A nanobody against a lipoyl-binding domain from Hyphomicrobiales

A methionine just inside the N terminus lends its long, flexible side chain to the site on this target, a lipoyl-binding domain-containing protein from Hyphomicrobiales. The binder is a nanobody, numbered sequentially along its chain rather than by an antibody scheme. All structures and binding changes here are computed, and none is measured at the bench.

Target sequence: MMDVKVPDNLWATATLPEGVLERWLVPDGATIGAGDPVAAIRLEEALHEVIAPAPGRLAIAAAEGAVMEPGTLLARLDPERTGSA

Starting nanobody: QVQLVETGGGLVQAGGSLRLSCAASGRSISDYYMAWFRQAPGTEREFVALINEEGDTLYADSVKGRFVISRDNDKNMAYLQMNSLKSEDTAIYYCGALPGVVEKPPSGGRSRFYWGQGTQVTVSS

Modelled complex:
């Protein structure tokens, strides 16, 4: 299992390190593929997509509307639970 | 703008070991997930291993305990140590880099992974 966090490079051009988790693009517990967009974060006027780095089951940790900081935990990814019934 | 070049592939006997290297250029990999995927003839590209910015790792079940992914950010390199190789590990191995977050839409579209050209690993039995 791997933590999916707000990466430090999201903040590289921001004047204030405050983003908002605007919405989840998949439901909690969804099976996702590598490269799938899973969440949208608004930083200033730009929308950013969080991209799944590996296939697996996504366990959501952050709520929609939550304020994002460097290192904020968004979700956990369990690659050993791909499509499990 | 990350370019990735894999080296270290080759022919090896079953039970043997190989170490793959992935040299990155254009940008530092310190901000990227680094990954290895593989593709055998007639199959889709399959996830092998992932290492995040902090050094945490994930492995496909089929390689867990046999393969070790690592990174050296100072040298801009990622590695895959492959031990106890089996014939089913025969594939082209691709190094990938993923920024984790992409700005929509001005981040150059939907390109989520940067990929190398691949290196062939052939395991004889």
């Amino acid at each position: 299992m791997m933590d999916v966090k707000v990466p430090d490079n999201l903040w590289a051009t921001a004047t204030l390190p405050e983003g908002v988790l605007e919405r989840w693009l998949v439901p909690d517990g969804a099976t996702i593929g590598a490269g799938d967009p899973v969440a949208a974060i608004r930083l200033e006027e730009a929308l950013h997509e969080v991209i799944a780095p590996a296939p697996g089951r996504l366990a959501i940790a952050a709520a929609e509307g939550a304020v994002m900081e460097p290192g904020t935990l968004l979700a956990r990814l369990d690659p050993e639970r791909t499509g499990s019934a | 703008q990350v370019q990735l070049v894999e080296t270290g592939g080759g022919l090896v006997q079953a039970g043997g070991s190989l170490r793959l290297s992935c040299a990155a250029s254009g940008r530092s990999i310190s901000d990227y997930y680094m990954a290895w995927f593989r593709q055998a003839p007639g199959t889709e590209r399959e996830f092998v291993a992932l290492i995040n910015e902090e050094g945490d790792t994930l492995y496909a079940d089929s390689v867990k305990g046999r393969f070790v992914i690592s990174r050296d950010n100072d040298k801009n390199m990622a590695y895959l140590q492959m031990n106890s190789l089996k014939s089913e590990d025969t594939a082209i191995y691709y190094c990938g880099a993923l920024p984790g977050v992409v700005e929509k839409p001005p981040s150059g579209g939907r390109s989520r992974f940067y990929w190398g050209q691949g290196t062939q690993v052939t395991v004889s039995s």

In the starting model, binder Tyr33, Leu50, Asn52 and Leu58 gather around that methionine, target Met2. CDR3 runs along the target strand from Ala46 to Ile51, making backbone hydrogen bonds, while framework Phe37 and Phe47 meet target Ala34, Ala54 and Pro55. Each mutant is built from, and compared with, the reference, meaning the best design so far.

1. The mutation p.Tyr33Lys, in CDR1, is predicted to be severely damaging. The reference tyrosine lies against target Met2 and Pro53, whereas the lysine mutant cannot be placed reliably on the target. A flexible, charged side chain is probably a poor substitute for a ring between these nonpolar partners. Tyr33 stays.

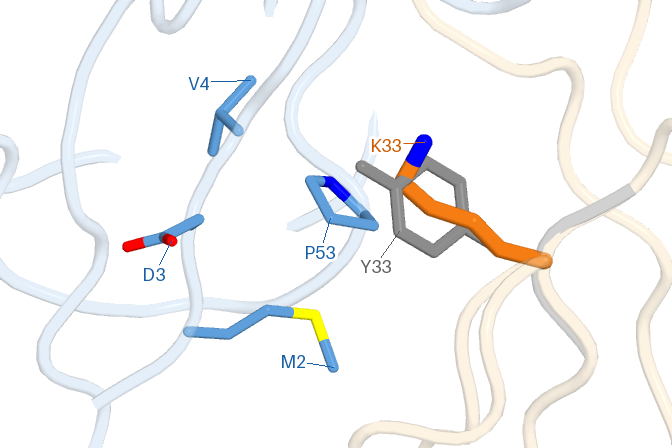
The p.Tyr33Lys mutant laid onto the reference pose near target Met2 and Pro53, with the old side chain gray, the new one orange and target residues blue. Throughout, dashed lines are the polar contacts of just the one model drawn; a bond that most other predictions lack is treated as absent in the text.

2. With p.Leu50Phe in CDR2 and p.Pro99Leu in CDR3, predicted affinity is lower. Binder Leu50 shares target Met2 and Pro53 with Tyr33, while Pro99 only grazes target Pro7 and Asn9. The mutant has no dependable pose, so crowding at one position cannot be told from altered loop geometry at the other. Neither is kept.

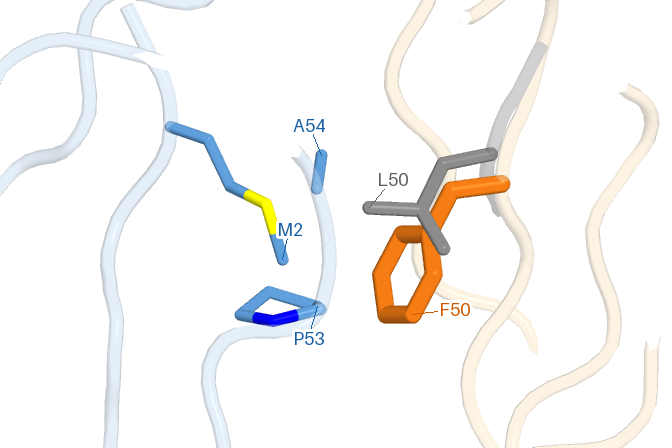
The p.Leu50Phe mutation beside target Met2, Pro53 and Ala54.

3. In CDR3, p.Val101Ala is predicted to be neutral. Valine touches target Pro7, His48 and Val50; alanine keeps the proline and valine but no longer reaches the histidine. That contact seems dispensable, and a small nonpolar group suffices. With nothing gained, the reference retains Val101.

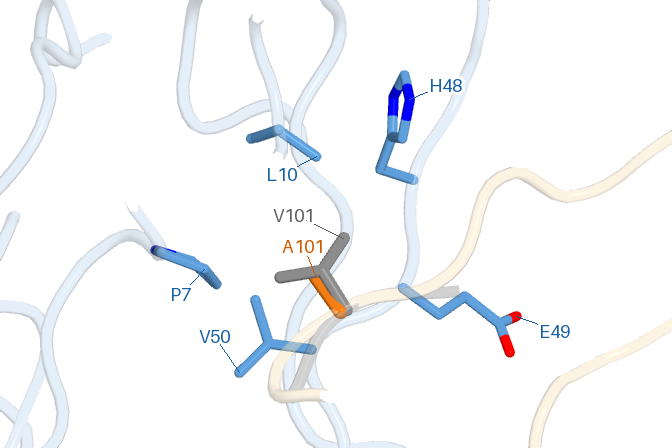
The p.Val101Ala mutation among target Pro7, His48 and Val50.

4. Combining p.Tyr33Arg in CDR1 with p.Glu54Pro in CDR2 brings a large predicted loss. The mutations remove the ring against target Met2 and Pro53 and the carboxylate that forms a salt bridge with target Lys5, and no credible pose emerges. The result echoes lysine at position 33, but proline could also distort CDR2. Both are discarded.

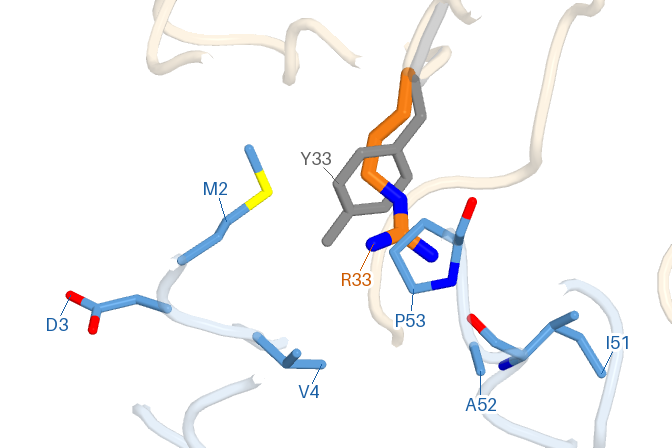
The p.Tyr33Arg mutant laid onto the reference pose, with target Met2, Val4 and Pro53.

5. Together, p.Asp31Glu in CDR1 and p.Thr57Ser in CDR2 are predicted to be tolerated, with no real change. Glutamate meets target Asn9 as aspartate does, and serine, like threonine, only brushes target Met2. These conservative exchanges preserve both chemistry and contacts, and the reference stands.

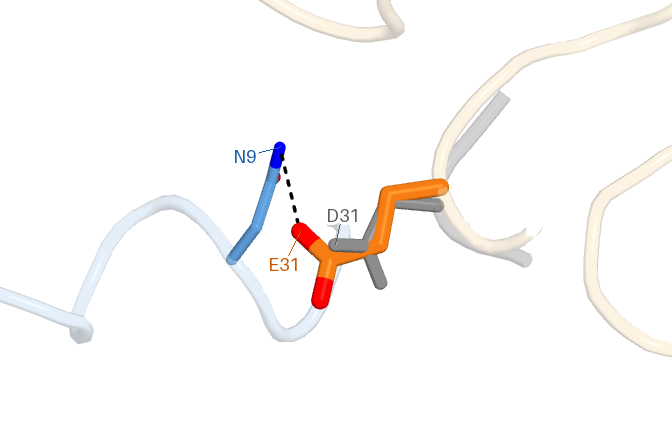
The p.Asp31Glu mutation next to target Asn9.

6. Predicted affinity is essentially unchanged by p.Arg110Phe in CDR3. The arginine has no persistent partner on the target, and phenylalanine makes only glancing contact with target Ala34. Presumably too little of the ring is buried to matter, and it is not adopted.

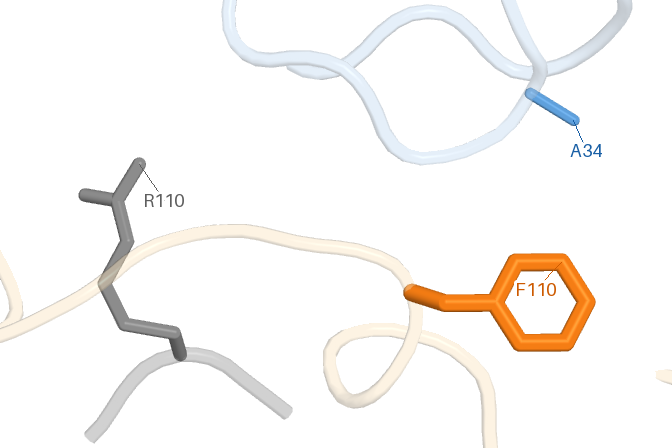
The p.Arg110Phe mutation near target Ala34, with the old binder laid onto the new pose.

7. The CDR1 mutation p.Asp31Gln is predicted to be neutral. The amide rests against target Asn9 just as the carboxylate does, suggesting that this contact does not need a negative charge. Asp31 remains in the reference.

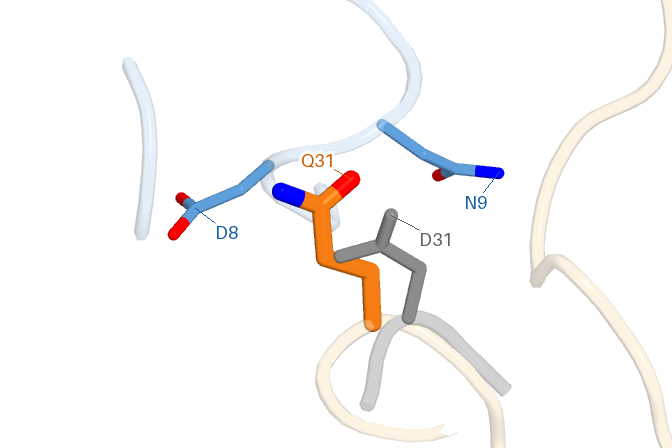
The p.Asp31Gln mutation alongside target Asp8 and Asn9.

8. The pair p.Asp56Tyr in CDR2 and p.Val101Thr in CDR3 is predicted to be strongly deleterious. In the reference, binder Asp56 skims target Met2 and Val101 sits among target Pro7, His48 and Val50; the mutant's placement is uncertain. Since alanine is tolerated at 101, any harm from threonine would more likely come from its hydroxyl in nonpolar surroundings, but the bulky tyrosine could equally be responsible. Both are dropped.

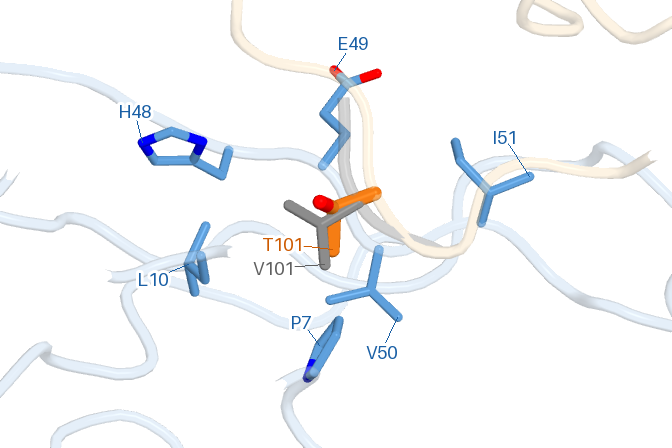
The p.Val101Thr mutation with target Pro7, His48 and Val50.

9. Introducing p.Arg112Met in CDR3 leaves predicted affinity about where it is. Arginine lies across target Gly35, Pro37 and Ile51, while methionine makes no lasting contact. Those interactions apparently contribute little, a reminder that a visible contact need not be a useful one. The reference is unchanged.

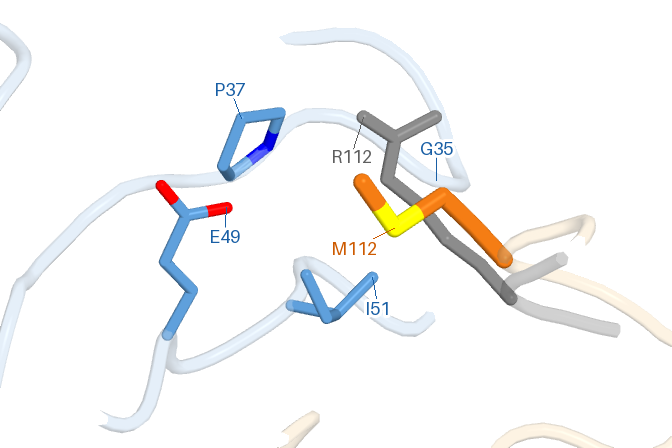
The p.Arg112Met mutation near target Gly35, Pro37 and Ile51.

10. In CDR2, p.Glu53Trp is predicted to be advantageous. Glutamate hardly reaches target Pro7, whereas tryptophan settles against it, and binder Asp31 gains a hydrogen bond to target Asn9. An indole offers a broad, flat face to a proline ring, which plausibly accounts for the gain along with the new bond. This mutant becomes the reference.

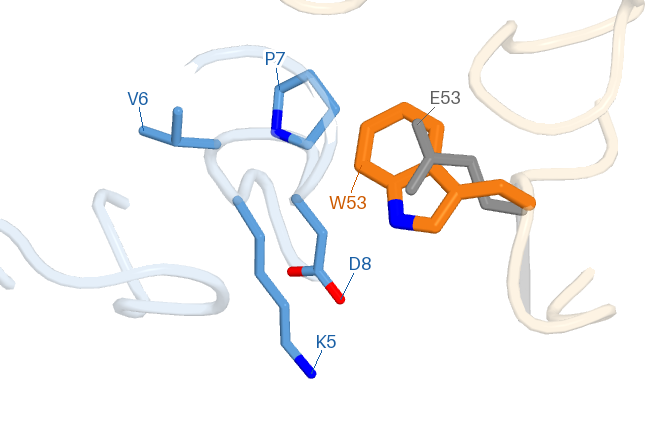
The p.Glu53Trp mutation beside target Lys5, Val6 and Pro7.

11. At the same CDR2 position, p.Trp53Thr gives a large predicted loss. The ring against target Pro7 is gone, and the model no longer settles on a pose. Lost packing may be only part of the reason, since the original glutamate also makes little contact yet supports a defined complex; a short, β-branched residue might also suit the loop badly. Trp53 is retained.

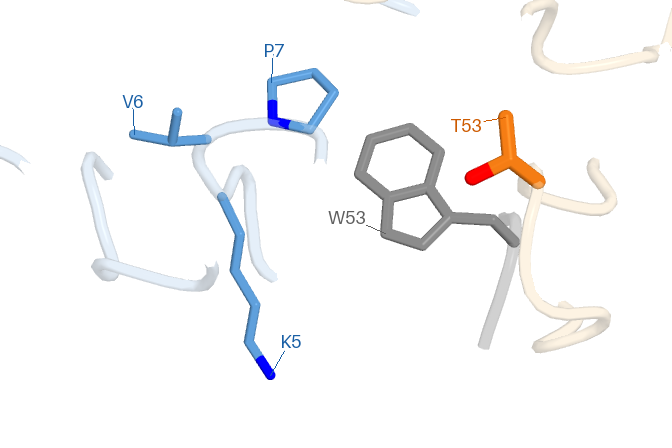
The p.Trp53Thr mutation with target Lys5, Val6 and Pro7.

12. On its own, p.Leu50Phe in CDR2 is predicted to be deleterious. Phenylalanine still touches target Met2 and Pro53, but the nanobody shifts. Binder Tyr33 gains a hydrogen bond to the target Ile51 backbone, Leu98 reaches target Gly35, and Arg110 forms a salt bridge with target Asp36. Meanwhile, binder Phe37 leaves target Ala34, and Phe47 leaves target Ala54 and Pro55. The larger ring seems to lever the framework away at a cost the new contacts do not repay, so Leu50 stays.

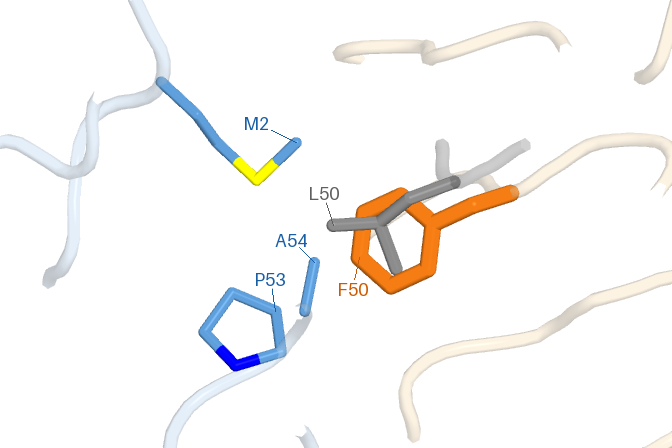
The p.Leu50Phe mutation against target Met2, Pro53 and Ala54.

13. Predicted affinity is much lower with p.Tyr33Phe in CDR1 and p.Glu103Phe in CDR3. In the reference, Tyr33 covers target Met2 and Pro53, and Glu103 lies against target Ala46 and His48; the mutant yields no trustworthy pose. The missing hydroxyl may matter, or the new ring at 103 may fit poorly along the strand, but the pair cannot distinguish these. Neither goes forward.

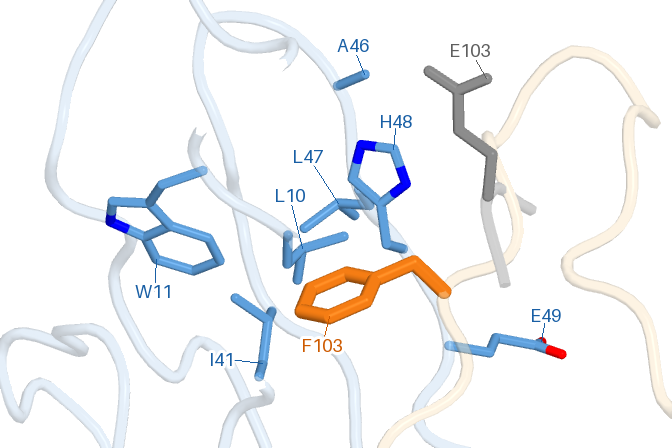
The p.Glu103Phe mutation near target Ala46, Leu47 and His48.

14. The mutation p.Asn52Phe, in CDR2, is predicted to be severely damaging. Asparagine touches target Met2, and phenylalanine extends to target Asp3 as well, but the pose moves. Binder Leu98 and Arg110 pick up target Gly35, and Arg110 pairs with target Asp36, while binder Phe37 and Phe47 lose their hold on target Ala34, Ala54 and Pro55. Again, extra bulk beside Met2 appears to unseat the framework. The reference keeps Asn52.

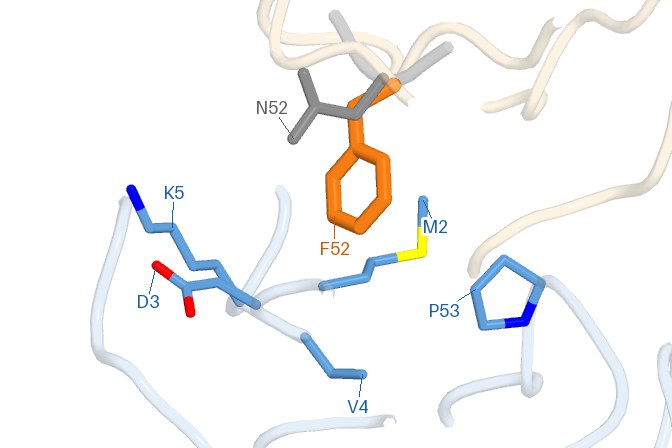
The p.Asn52Phe mutation beside target Met2 and Asp3.

15. A predicted loss follows p.Leu50Trp in CDR2. The indole keeps leucine's partners, target Met2 and Pro53, but the binder shifts, parting its Phe37 from target Ala34 and its Phe47 from target Ala54. Binder Asp31 trades its hydrogen bond with target Asn9 for contact with Pro7, Leu98 reaches target Gly35, and Glu54 approaches the like charge of target Asp8. Both aromatics tried at position 50 seem too large, and leucine remains.

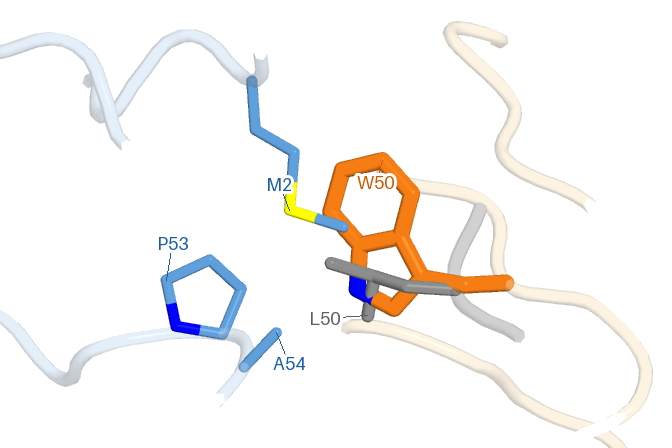
The p.Leu50Trp mutation with target Met2, Pro53 and Ala54.

16. Pairing p.Tyr59Arg in CDR2 with p.Lys104Leu in CDR3 is predicted to be beneficial. Tyr59 only grazes target Pro79, and arginine has no stable target contact. Residue 104 keeps its backbone hydrogen bond to target Leu47, while its packing moves from Leu47 with lysine to target Glu49 with leucine. Leucine may fit well against the aliphatic part of that glutamate, though neither mutation is tested alone. Both enter the reference.

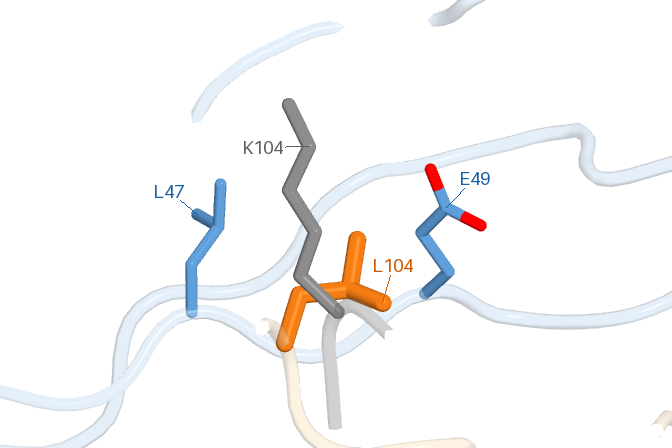
The p.Lys104Leu mutation alongside target Leu47 and Glu49.

17. With p.Pro99Thr in CDR3, predicted affinity is higher. Proline has no consistent contact in the current reference, and threonine merely brushes target Pro7. However, binder Gly100 regains the backbone hydrogen bond to target Ile51 seen in the starting model, while Val101 lets go of target His48. Releasing proline's backbone constraint may let CDR3 align better with the target strand. The mutation is kept.

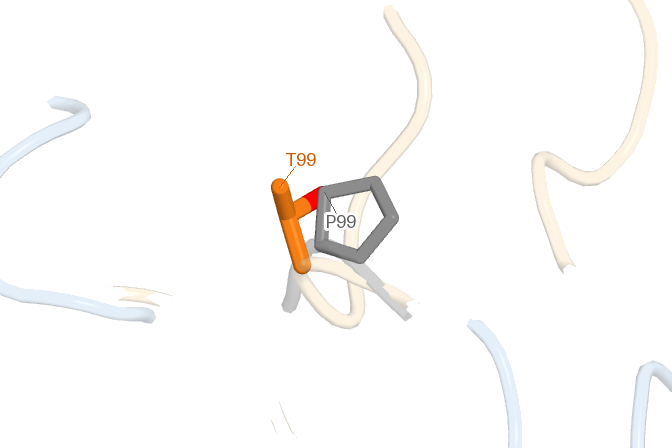
The p.Pro99Thr mutation, with no target residue close enough to be drawn.

The best design overall carries p.Glu53Trp, p.Tyr59Arg, p.Pro99Thr and p.Lys104Leu. Its interface is modelled with confidence, and its predicted affinity is far higher than that of the starting nanobody.

Final nanobody: QVQLVETGGGLVQAGGSLRLSCAASGRSISDYYMAWFRQAPGTEREFVALINWEGDTLRADSVKGRFVISRDNDKNMAYLQMNSLKSEDTAIYYCGALTGVVELPPSGGRSRFYWGQGTQVTVSS

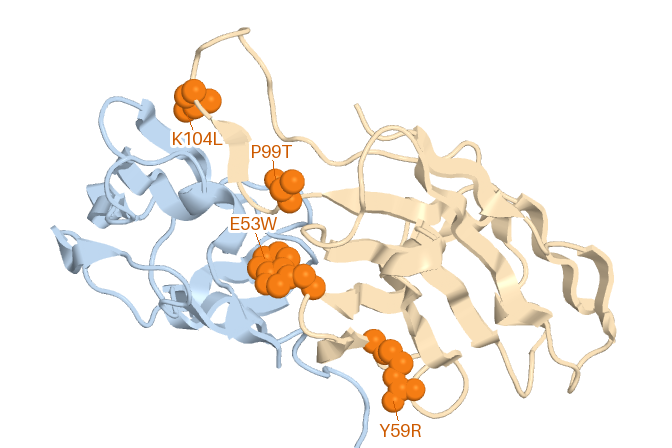
The final complex, with the target pale blue, the binder pale orange and side chains that differ from the start as orange spheres.

The predictions favor a close fit around target Met2 and Pro53, supplied by binder Tyr33, Leu50 and a compact Asn52, with Leu58 and Leu98 alongside. They also favor keeping framework Phe37 and Phe47 seated on target Ala34, Ala54 and Pro55. The place for a large aromatic is binder position 53, where tryptophan in the final model covers target Lys5, Val6 and Pro7, next to the salt bridge from binder Glu54 to Lys5.

Along the target strand, the favored CDR3 pairs the backbones of Gly100, Val102 and Leu104 with target Ile51, Glu49 and Leu47, respectively. It has threonine rather than proline at 99 and a small nonpolar residue at 101; Leu104 is supported only in company with Arg59. Binder positions 31, 110 and 112 appear permissive for the exchanges tried. The predictions argue against a positive charge at binder position 33, threonine at 53, and aromatic bulk at 50 or 52, which adds new contacts but displaces the framework.